User: Which surface of the target does this antibody Fv cover? The target is a lipoyl-binding domain-containing protein from Chloroflexota.

Target: MATLVFMPKLGTPVEEGVIRKWLVKEGERVARYQPIAEIAFAKVDSEVVAPATGVLLKHCYPQGANVAVGKPIALIGDEGEPIPEAC

Starting design: VH: QVQLVQSGAEVRKPGASVTVSCKTSGYTFTDYYIVWVRQAPGQGLEWMGVIILKSGVTYFAQKFKGRVTLTRDTSTSTVFMELSSLRSDDTAIYYCARFKVTFPRKKHEQYLDFWGQGTLVTVSS VL: DIVMTQSPLSLPVTPGEAASISCRSSQSLRFSKGTNFLDWYLQKPGQSPQLLIYLASNRFTGVPHRFSGSGSGTEFTLKISRVEAEDVGVYYCMQDYDDPTFGQGTKVEIK

A model of the two together, with the target as the first chain:
Amino acid sequence: MATLVFMPKLGTPVEEGVIRKWLVKEGERVARYQPIAEIAFAKVDSEVVAPATGVLLKHCYPQGANVAVGKPIALIGDEGEPIPEAC
Amino acid sequence: QVQLVQSGAEVRKPGASVTVSCKTSGYTFTDYYIVWVRQAPGQGLEWMGVIILKSGVTYFAQKFKGRVTLTRDTSTSTVFMELSSLRSDDTAIYYCARFKVTFPRKKHEQYLDFWGQGTLVTVSS
Amino acid sequence: DIVMTQSPLSLPVTPGEAASISCRSSQSLRFSKGTNFLDWYLQKPGQSPQLLIYLASNRFTGVPHRFSGSGSGTEFTLKISRVEAEDVGVYYCMQDYDDPTFGQGTKVEIK
Repeated sequence: MATLVFMPKLGTPVEEGVIRKWLVKEGERVARYQPIAEIAFAKVDSEVVAPATGVLLKHCYPQGANVAVGKPIALIGDEGEPIPEAC
Repeated sequence: QVQLVQSGAEVRKPGASVTVSCKTSGYTFTDYYIVWVRQAPGQGLEWMGVIILKSGVTYFAQKFKGRVTLTRDTSTSTVFMELSSLRSDDTAIYYCARFKVTFPRKKHEQYLDFWGQGTLVTVSS
Repeated sequence: DIVMTQSPLSLPVTPGEAASISCRSSQSLRFSKGTNFLDWYLQKPGQSPQLLIYLASNRFTGVPHRFSGSGSGTEFTLKISRVEAEDVGVYYCMQDYDDPTFGQGTKVEIK
């Protein structure tokens, strides 16, 4: 079953963040806590980490996209696992 | 000189809530994570959850979802664990521990290197 | 959850004797490039746990060289080449591949 990765709320009133860079390609394995994206909220840079160990199945948005807090931005699961439409 | 100092023992009745604090010192608070582990009397260790201190993001063991809340106060370098809807089998020593996580291009490290002294929570009617 | 099974659960030893503790996981803990998400902790009587070995075989800073870890996949071993009185306590393996889980513990004591 695929795990959704969400755009986090970073203790700021800002409601959207920019995906500055994808650090892991689709099809690559990731370990839990491994950084998978660099994000920016106004003046604050941070990283999104993998919530689970598995394969990064999909980037829901391209590099440079402005994405609302709480929207899914990536899927992690088993190799060949069906990609749900939540992304 | 890294220290994690926990709040004192607590006694609660079933159905109540308890909060245990974990005050850290001797390092940069937001560079690490804090994990909570408990140990029932005469039993082994049980992982409860983790808080990423820079972001505030939390993950919990499935068993504790809906009952455990982890929060932090960056200004005092303190983490708080709240466990609600207490039952007698929640009687345990609760530990906070510092979790170091690094990935290549640094050396890969992932471990609990410093632990608090433990806080006994007793739940009895 | 990944189930961690330790053996033996009780291990009385004579000082100077070697000791070996096994840890088996219900699924592989192996990740890329041979990394295994398995740690070993020691809890001495009346104390909080302390880290011995991380990622199966890396000795933590300050841990005596008589402690070594090995194994891969689903089978892991902690060895103590010459047990000392200060090594008494309960040894736990822990997987960190998924939501962490601990083995039941192995109580090492001097006989």

Reply: It covers the stretch from Arg29 to Pro35, mostly loop, plus Pro51 and Thr53. Target residues carry no prefix, H: and L: mark the heavy and light chains, and numbering is sequential along each chain. All structures and binding effects here are computed predictions, not laboratory measurements.

User: H:Tyr33 in CDR-H1 rests against target Tyr33, and H:Tyr59 in CDR-H2 against Pro51. Is H:Tyr33Ile/H:Tyr59Gln a stronger binder than the starting template?

Reply: No, it is predicted to be weaker. Both replacements keep their partners, but the pose shifts and H:Ile52 meets Tyr33. Flat rings may fit these surfaces better, though neither mutation is isolated.

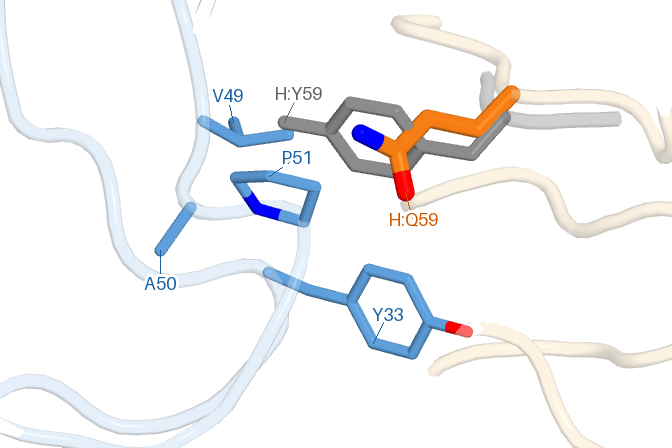
H:Tyr59Gln near target Tyr33, Val49 and Pro51, with the old binder overlaid on the new pose (old side chain gray, new orange, target blue). Each close-up shows one of several predicted models, with close polar atoms joined by dashes; some don't hold up in repeat predictions, and the text doesn't count them.

User: H:Tyr33 and CDR-H3's H:Phe99 both contact target Tyr33. Would H:Tyr33Leu/H:Phe99Gly bind better or worse?

Reply: Worse, by prediction. Leucine still touches Tyr33 but glycine loses hold, while L:Asp96 gains a salt bridge to Arg32. Removing two rings probably leaves the target tyrosine poorly enclosed.

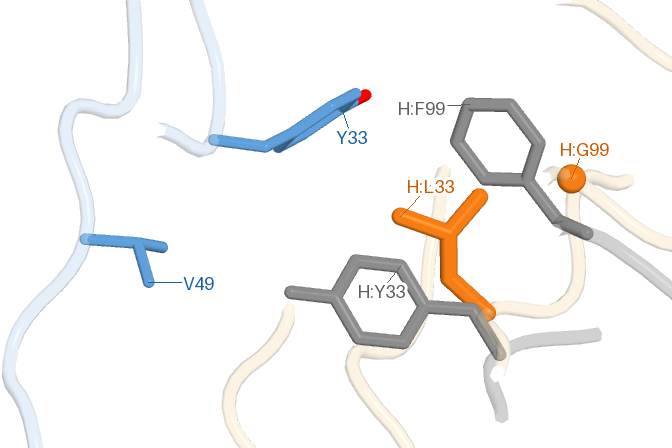
H:Tyr33Leu/H:Phe99Gly near target Tyr33 and Val49.

User: H:Gln110 in CDR-H3 grazes Arg32 and Tyr33, and L:Ser32 in CDR-L1 grazes Arg29. How does H:Gln110Lys/L:Ser32Asn rank against the template?

Reply: The candidate appears stronger in the model and becomes the template. The lysine hydrogen-bonds to the Arg32 backbone, while the asparagine only brushes Arg29. Hydrogen bonds also form from H:Tyr33 to the Tyr33 backbone, H:His108 to Gln34, and the L:Phe31 backbone to Arg29. This wider network may explain the gain.

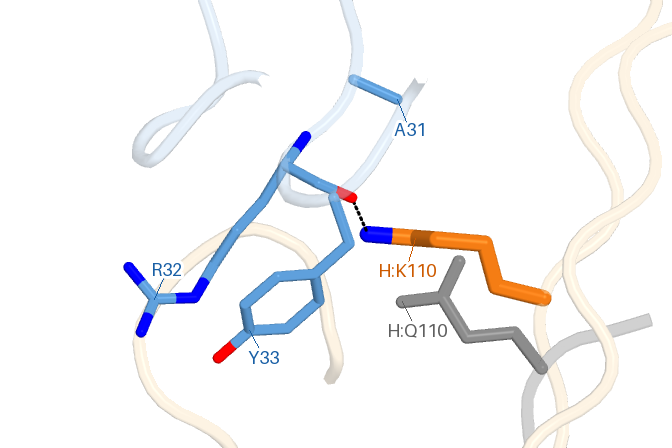
H:Gln110Lys near target Ala31, Arg32 and Tyr33.

User: H:Lys110 now holds the Arg32 backbone, while H:Lys106 in the same loop has no stable partner. Is H:Lys106Asn/H:Lys110Asn stronger?

Reply: No, it is predicted to be much weaker. H:Asn106 has no partner either, H:Asn110 only skims Arg32 and Tyr33, and H:His108 releases Gln34. Asparagine is probably too short for the backbone bond, although both mutations could contribute.

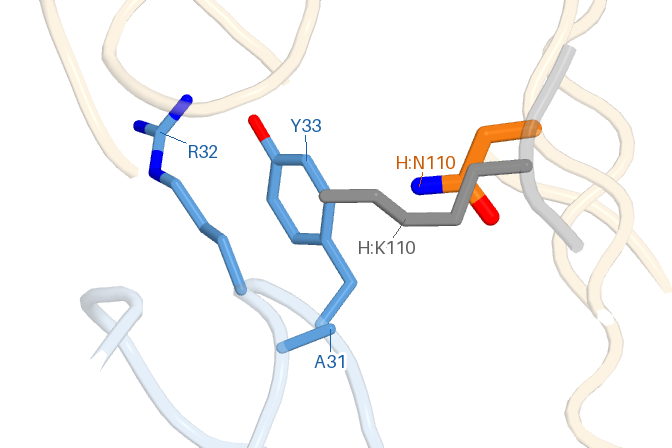
H:Lys110Asn near target Ala31, Arg32 and Tyr33.

User: L:Asp96 in CDR-L3 just brushes Tyr33. Would L:Asp96Ser bind better or worse?

Reply: Better, the model predicts, so it joins the template. Serine makes no lasting contact and H:His108 lets go of Gln34, but H:Ile52 meets Glu47, and the backbones of H:Lys54 and H:Ser55 bond to Ser46. The benefit looks indirect, perhaps from removing a charge that has no partner.

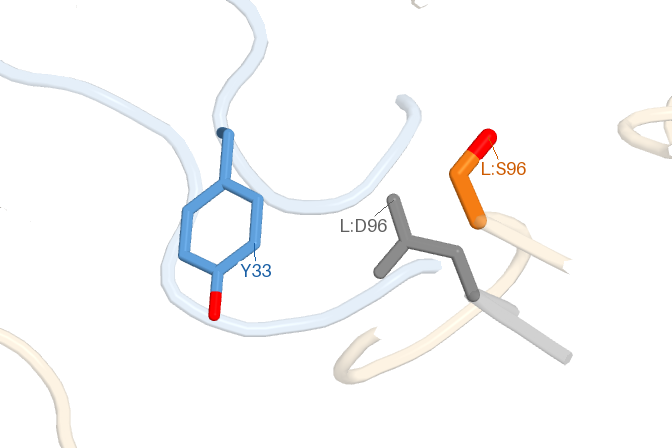
L:Asp96Ser near target Tyr33.

User: H:Lys54 in CDR-H2 bonds to Ser46 through its backbone and lies against Glu47. Which binds more strongly, H:Lys54His or the template?

Reply: The template, by prediction. Histidine touches and hydrogen-bonds to Ser46, but leaves Glu47, and the new H:Ile52 and H:Ser55 contacts disappear. A flexible, positive lysine plausibly suits this acidic strand better.

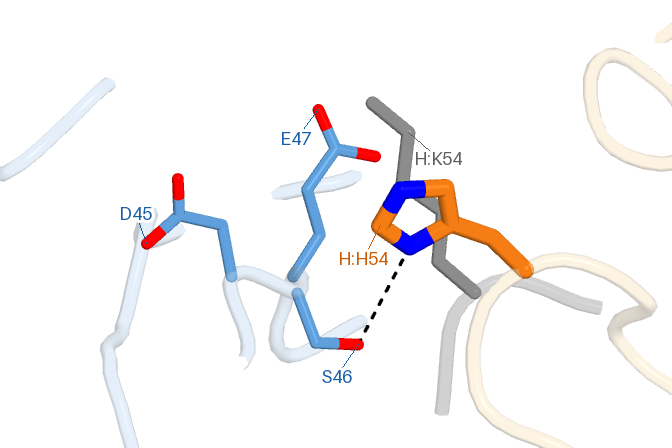
H:Lys54His near target Asp45, Ser46 and Glu47.

User: Next door, H:Ser55 has a backbone bond to Ser46. Is H:Ser55Asn stronger?

Reply: No, its computed binding is weaker. Asparagine touches Leu10 and bonds to Ser46 and the Glu47 backbone, and H:Tyr59 reaches Val49. However, H:Ile52 loses Glu47 and H:Lys54 loses both partners, so the larger residue seems to displace its neighbours.

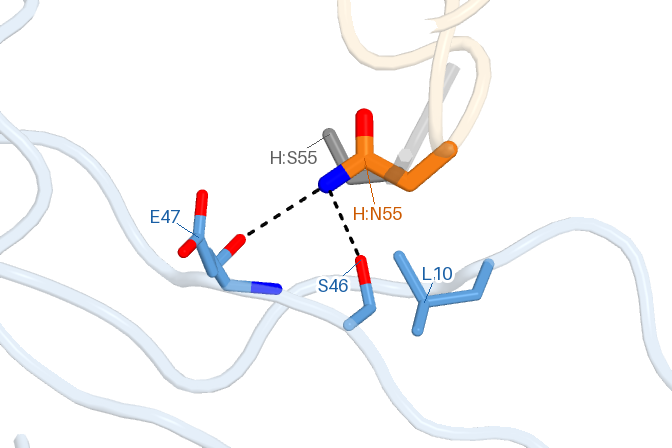
H:Ser55Asn near target Leu10, Ser46 and Glu47.

User: H:Tyr33 packs against and bonds to target Tyr33. L:Phe31 in CDR-L1 covers Arg29, Val30, Ala31 and Thr53, with a backbone bond to Arg29. Would H:Tyr33Asn/L:Phe31Tyr bind better or worse?

Reply: Worse, in the prediction. L:Tyr31 keeps those contacts and adds bonds to the Arg29 and Val30 backbones, but H:Asn33 disengages and H:Ile52 leaves Glu47. The missing heavy-chain ring is the likelier cause, though the pairing leaves that unproven.

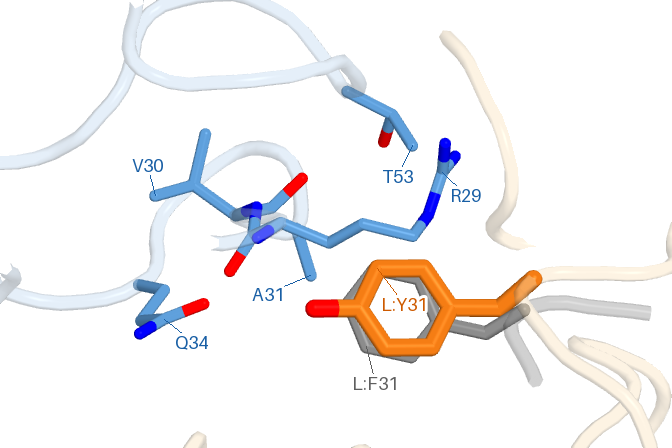
L:Phe31Tyr near target Arg29, Val30, Ala31 and Thr53.

User: H:Val101 in CDR-H3 lightly touches Tyr33, Gln34 and Pro35. How does H:Val101Leu rank against the template?

Reply: The template is predicted to bind more strongly. Leucine settles against Tyr33, H:Tyr59 reaches Val49 and H:His108 regains Gln34, but CDR-H2 loses its Ser46 bonds and the H:Ile52 contact with Glu47. Extra bulk may tilt the binder off that strand.

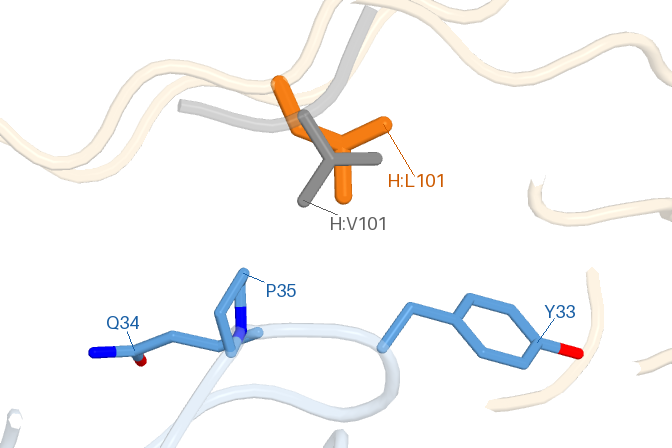
H:Val101Leu near target Tyr33, Gln34 and Pro35.

User: L:Asn32 only brushes Arg29. Is the reversion L:Asn32Ser stronger?

Reply: No, the two are predicted to be equivalent, and asparagine stays. Serine makes the same glancing contact, which suggests H:Gln110Lys drove the earlier paired gain.

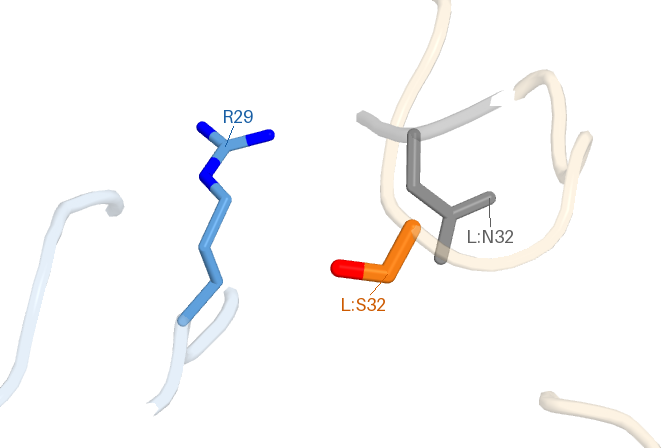
L:Asn32Ser near target Arg29.

User: L:Pro100 in CDR-L3 skims Tyr33. Would L:Pro100Arg bind better or worse?

Reply: It is expected to bind worse. Arginine leans on Tyr33, but L:Asp99 loses its hydrogen bond to that residue, H:Ile52 leaves Glu47 and H:Ser55 leaves Ser46. Proline may hold the loop in shape, or arginine may crowd the site.

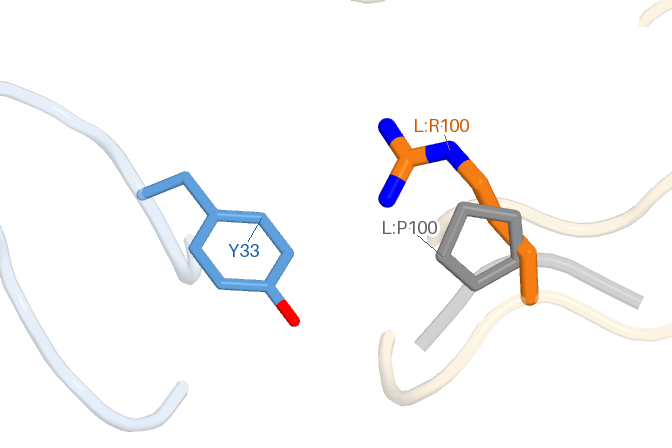
L:Pro100Arg near target Tyr33.

User: H:Phe103 in CDR-H3 lies against Ala31 and Gln34. Which binds more strongly, H:Phe103Ser or the template?

Reply: The candidate appears stronger in the model and becomes the template. Serine only grazes Gln34 and Pro35, and H:Ser55 loses its Ser46 bond. In exchange, H:Val101 packs against Gln34, the H:Thr102 backbone bonds to it, and H:Tyr33 bonds to Glu47. Removing the ring probably lets the loop settle closer.

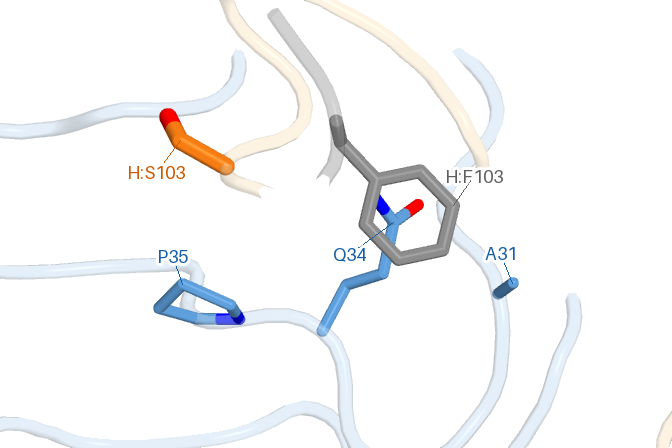
H:Phe103Ser near target Ala31, Gln34 and Pro35.

User: L:Tyr97 in CDR-L3 hydrogen-bonds to Arg29 and holds Thr53 through packing and a backbone bond. Is L:Tyr97Phe stronger?

Reply: No, predicted binding is equivalent, so tyrosine stays. Phenylalanine keeps both Thr53 contacts and loses the Arg29 bond, suggesting the hydroxyl adds little.

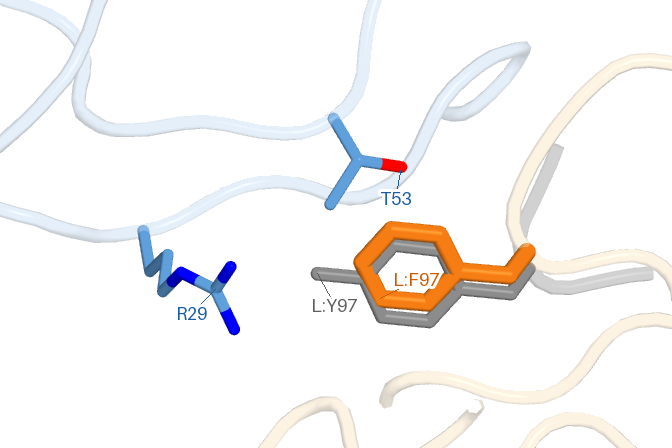
L:Tyr97Phe near target Arg29 and Thr53.

User: Its neighbour L:Asp98 forms a salt bridge with Arg32. Would L:Asp98Glu bind better or worse?

Reply: Neither; the model puts them about level, and aspartate stays. Glutamate rests against Arg32 without the bridge, and H:Tyr59 leaves Pro51. Keeping a negative charge nearby may be enough.

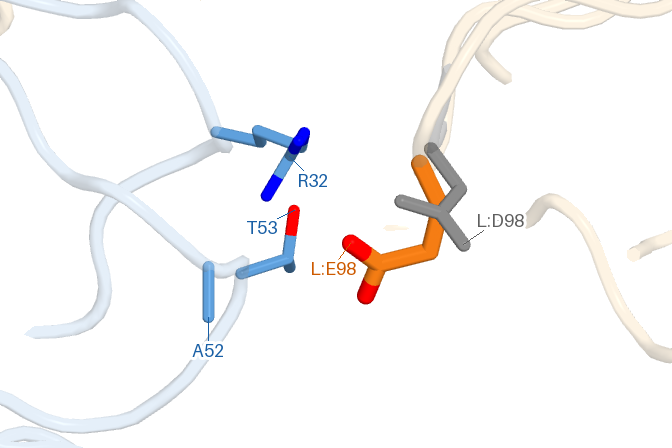
L:Asp98Glu near target Arg32, Ala52 and Thr53.

User: H:Ser55 now only skims Leu10, Ser46 and Glu47. How does H:Ser55Leu rank against the template?

Reply: The template is computed to bind more strongly. Leucine presses on Glu47, H:Lys54 gains a salt bridge to it, and H:Lys110 touches Ala31. Yet H:Tyr33 and H:Ile52 lose Glu47, and H:Tyr59 loses Pro51. As with asparagine, added size seems to unseat the surrounding contacts.

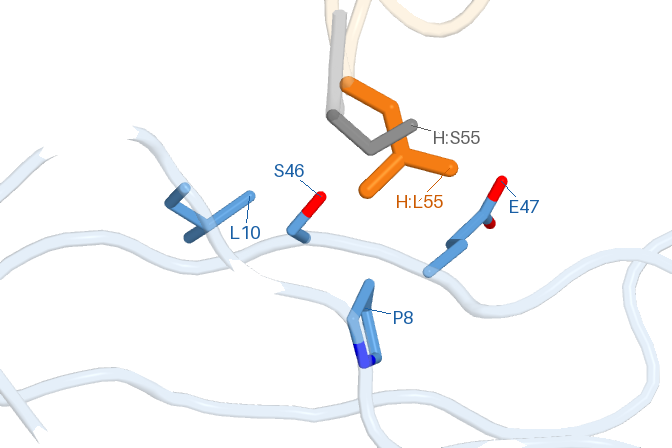
H:Ser55Leu near target Pro8, Leu10, Ser46 and Glu47.

User: L:Phe37 in CDR-L1 sits against Ala31. Is L:Phe37Tyr stronger?

Reply: No, it is equivalent by prediction, and phenylalanine stays. The ring still meets Ala31, as H:Lys110 now does too, and the hydroxyl apparently finds no target partner.

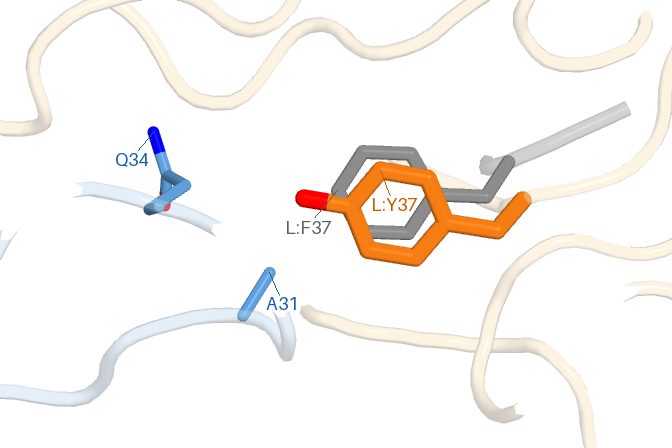
L:Phe37Tyr near target Ala31 and Gln34.

User: H:Tyr59 covers Tyr33, Val49 and Pro51. H:Arg105 in CDR-H3 touches Leu23, bonds to the Trp22 backbone and sits near the like-charged Lys21. Would H:Tyr59Phe/H:Arg105Lys bind better or worse?

Reply: Neither; predicted binding is about the same, so the template stands. Phenylalanine keeps all its partners, while lysine stays near Lys21 but loses Trp22 and Leu23. H:Val101 gains Tyr33, and H:Tyr33 loses Glu47. The lost contacts may be minor, or the effects may cancel.

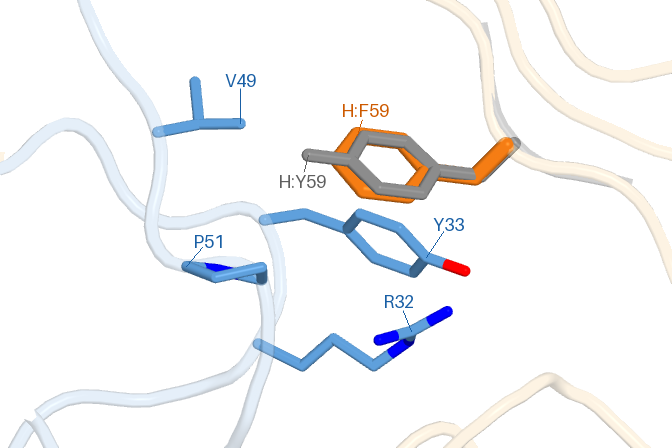
H:Tyr59Phe near target Arg32, Tyr33, Val49 and Pro51.

User: Which design comes out best overall?

Reply: The template carrying H:Phe103Ser/H:Gln110Lys/L:Ser32Asn/L:Asp96Ser. It is predicted to bind far better than the starting design, with a confidently modelled interface.

Final design: VH: QVQLVQSGAEVRKPGASVTVSCKTSGYTFTDYYIVWVRQAPGQGLEWMGVIILKSGVTYFAQKFKGRVTLTRDTSTSTVFMELSSLRSDDTAIYYCARFKVTSPRKKHEKYLDFWGQGTLVTVSS VL: DIVMTQSPLSLPVTPGEAASISCRSSQSLRFNKGTNFLDWYLQKPGQSPQLLIYLASNRFTGVPHRFSGSGSGTEFTLKISRVEAEDVGVYYCMQSYDDPTFGQGTKVEIK

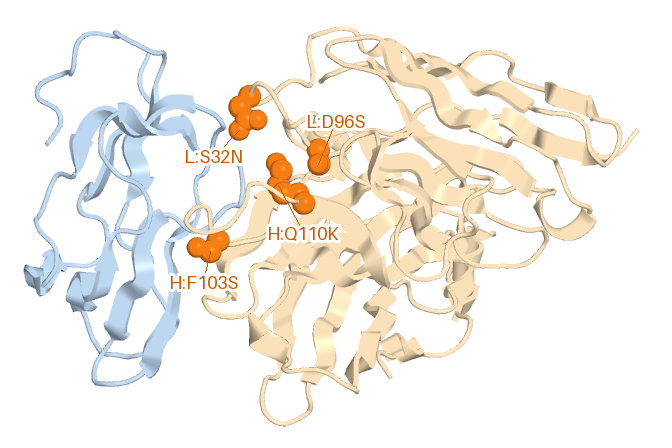
The final complex, with the target pale blue, the binder pale orange and side chains that differ from the start as orange spheres.

User: What does this target want from a binder?

Reply: The predictions favor aromatic rings around target Tyr33, at H:33, H:59 and H:99, although those rings were only removed in paired mutations. They favor a long donor, lysine at H:110, for the Arg32 backbone, and acidic residues at L:98 and L:99 near its side chain. Rings at L:31, L:37 and L:97 cover the patch formed by Arg29, Ala31 and Thr53, and a hydroxyl seems optional at the latter two.

Serine is favored at H:103, where it appears to let CDR-H3 close on Gln34, and also at L:96. H:Ile52 and H:Lys54 hold the strand at Ser46 and Glu47. The predictions argue against histidine at H:54, arginine at L:100 and added bulk at H:55 or H:101, each of which makes a local contact while pulling H:Ile52 off Glu47.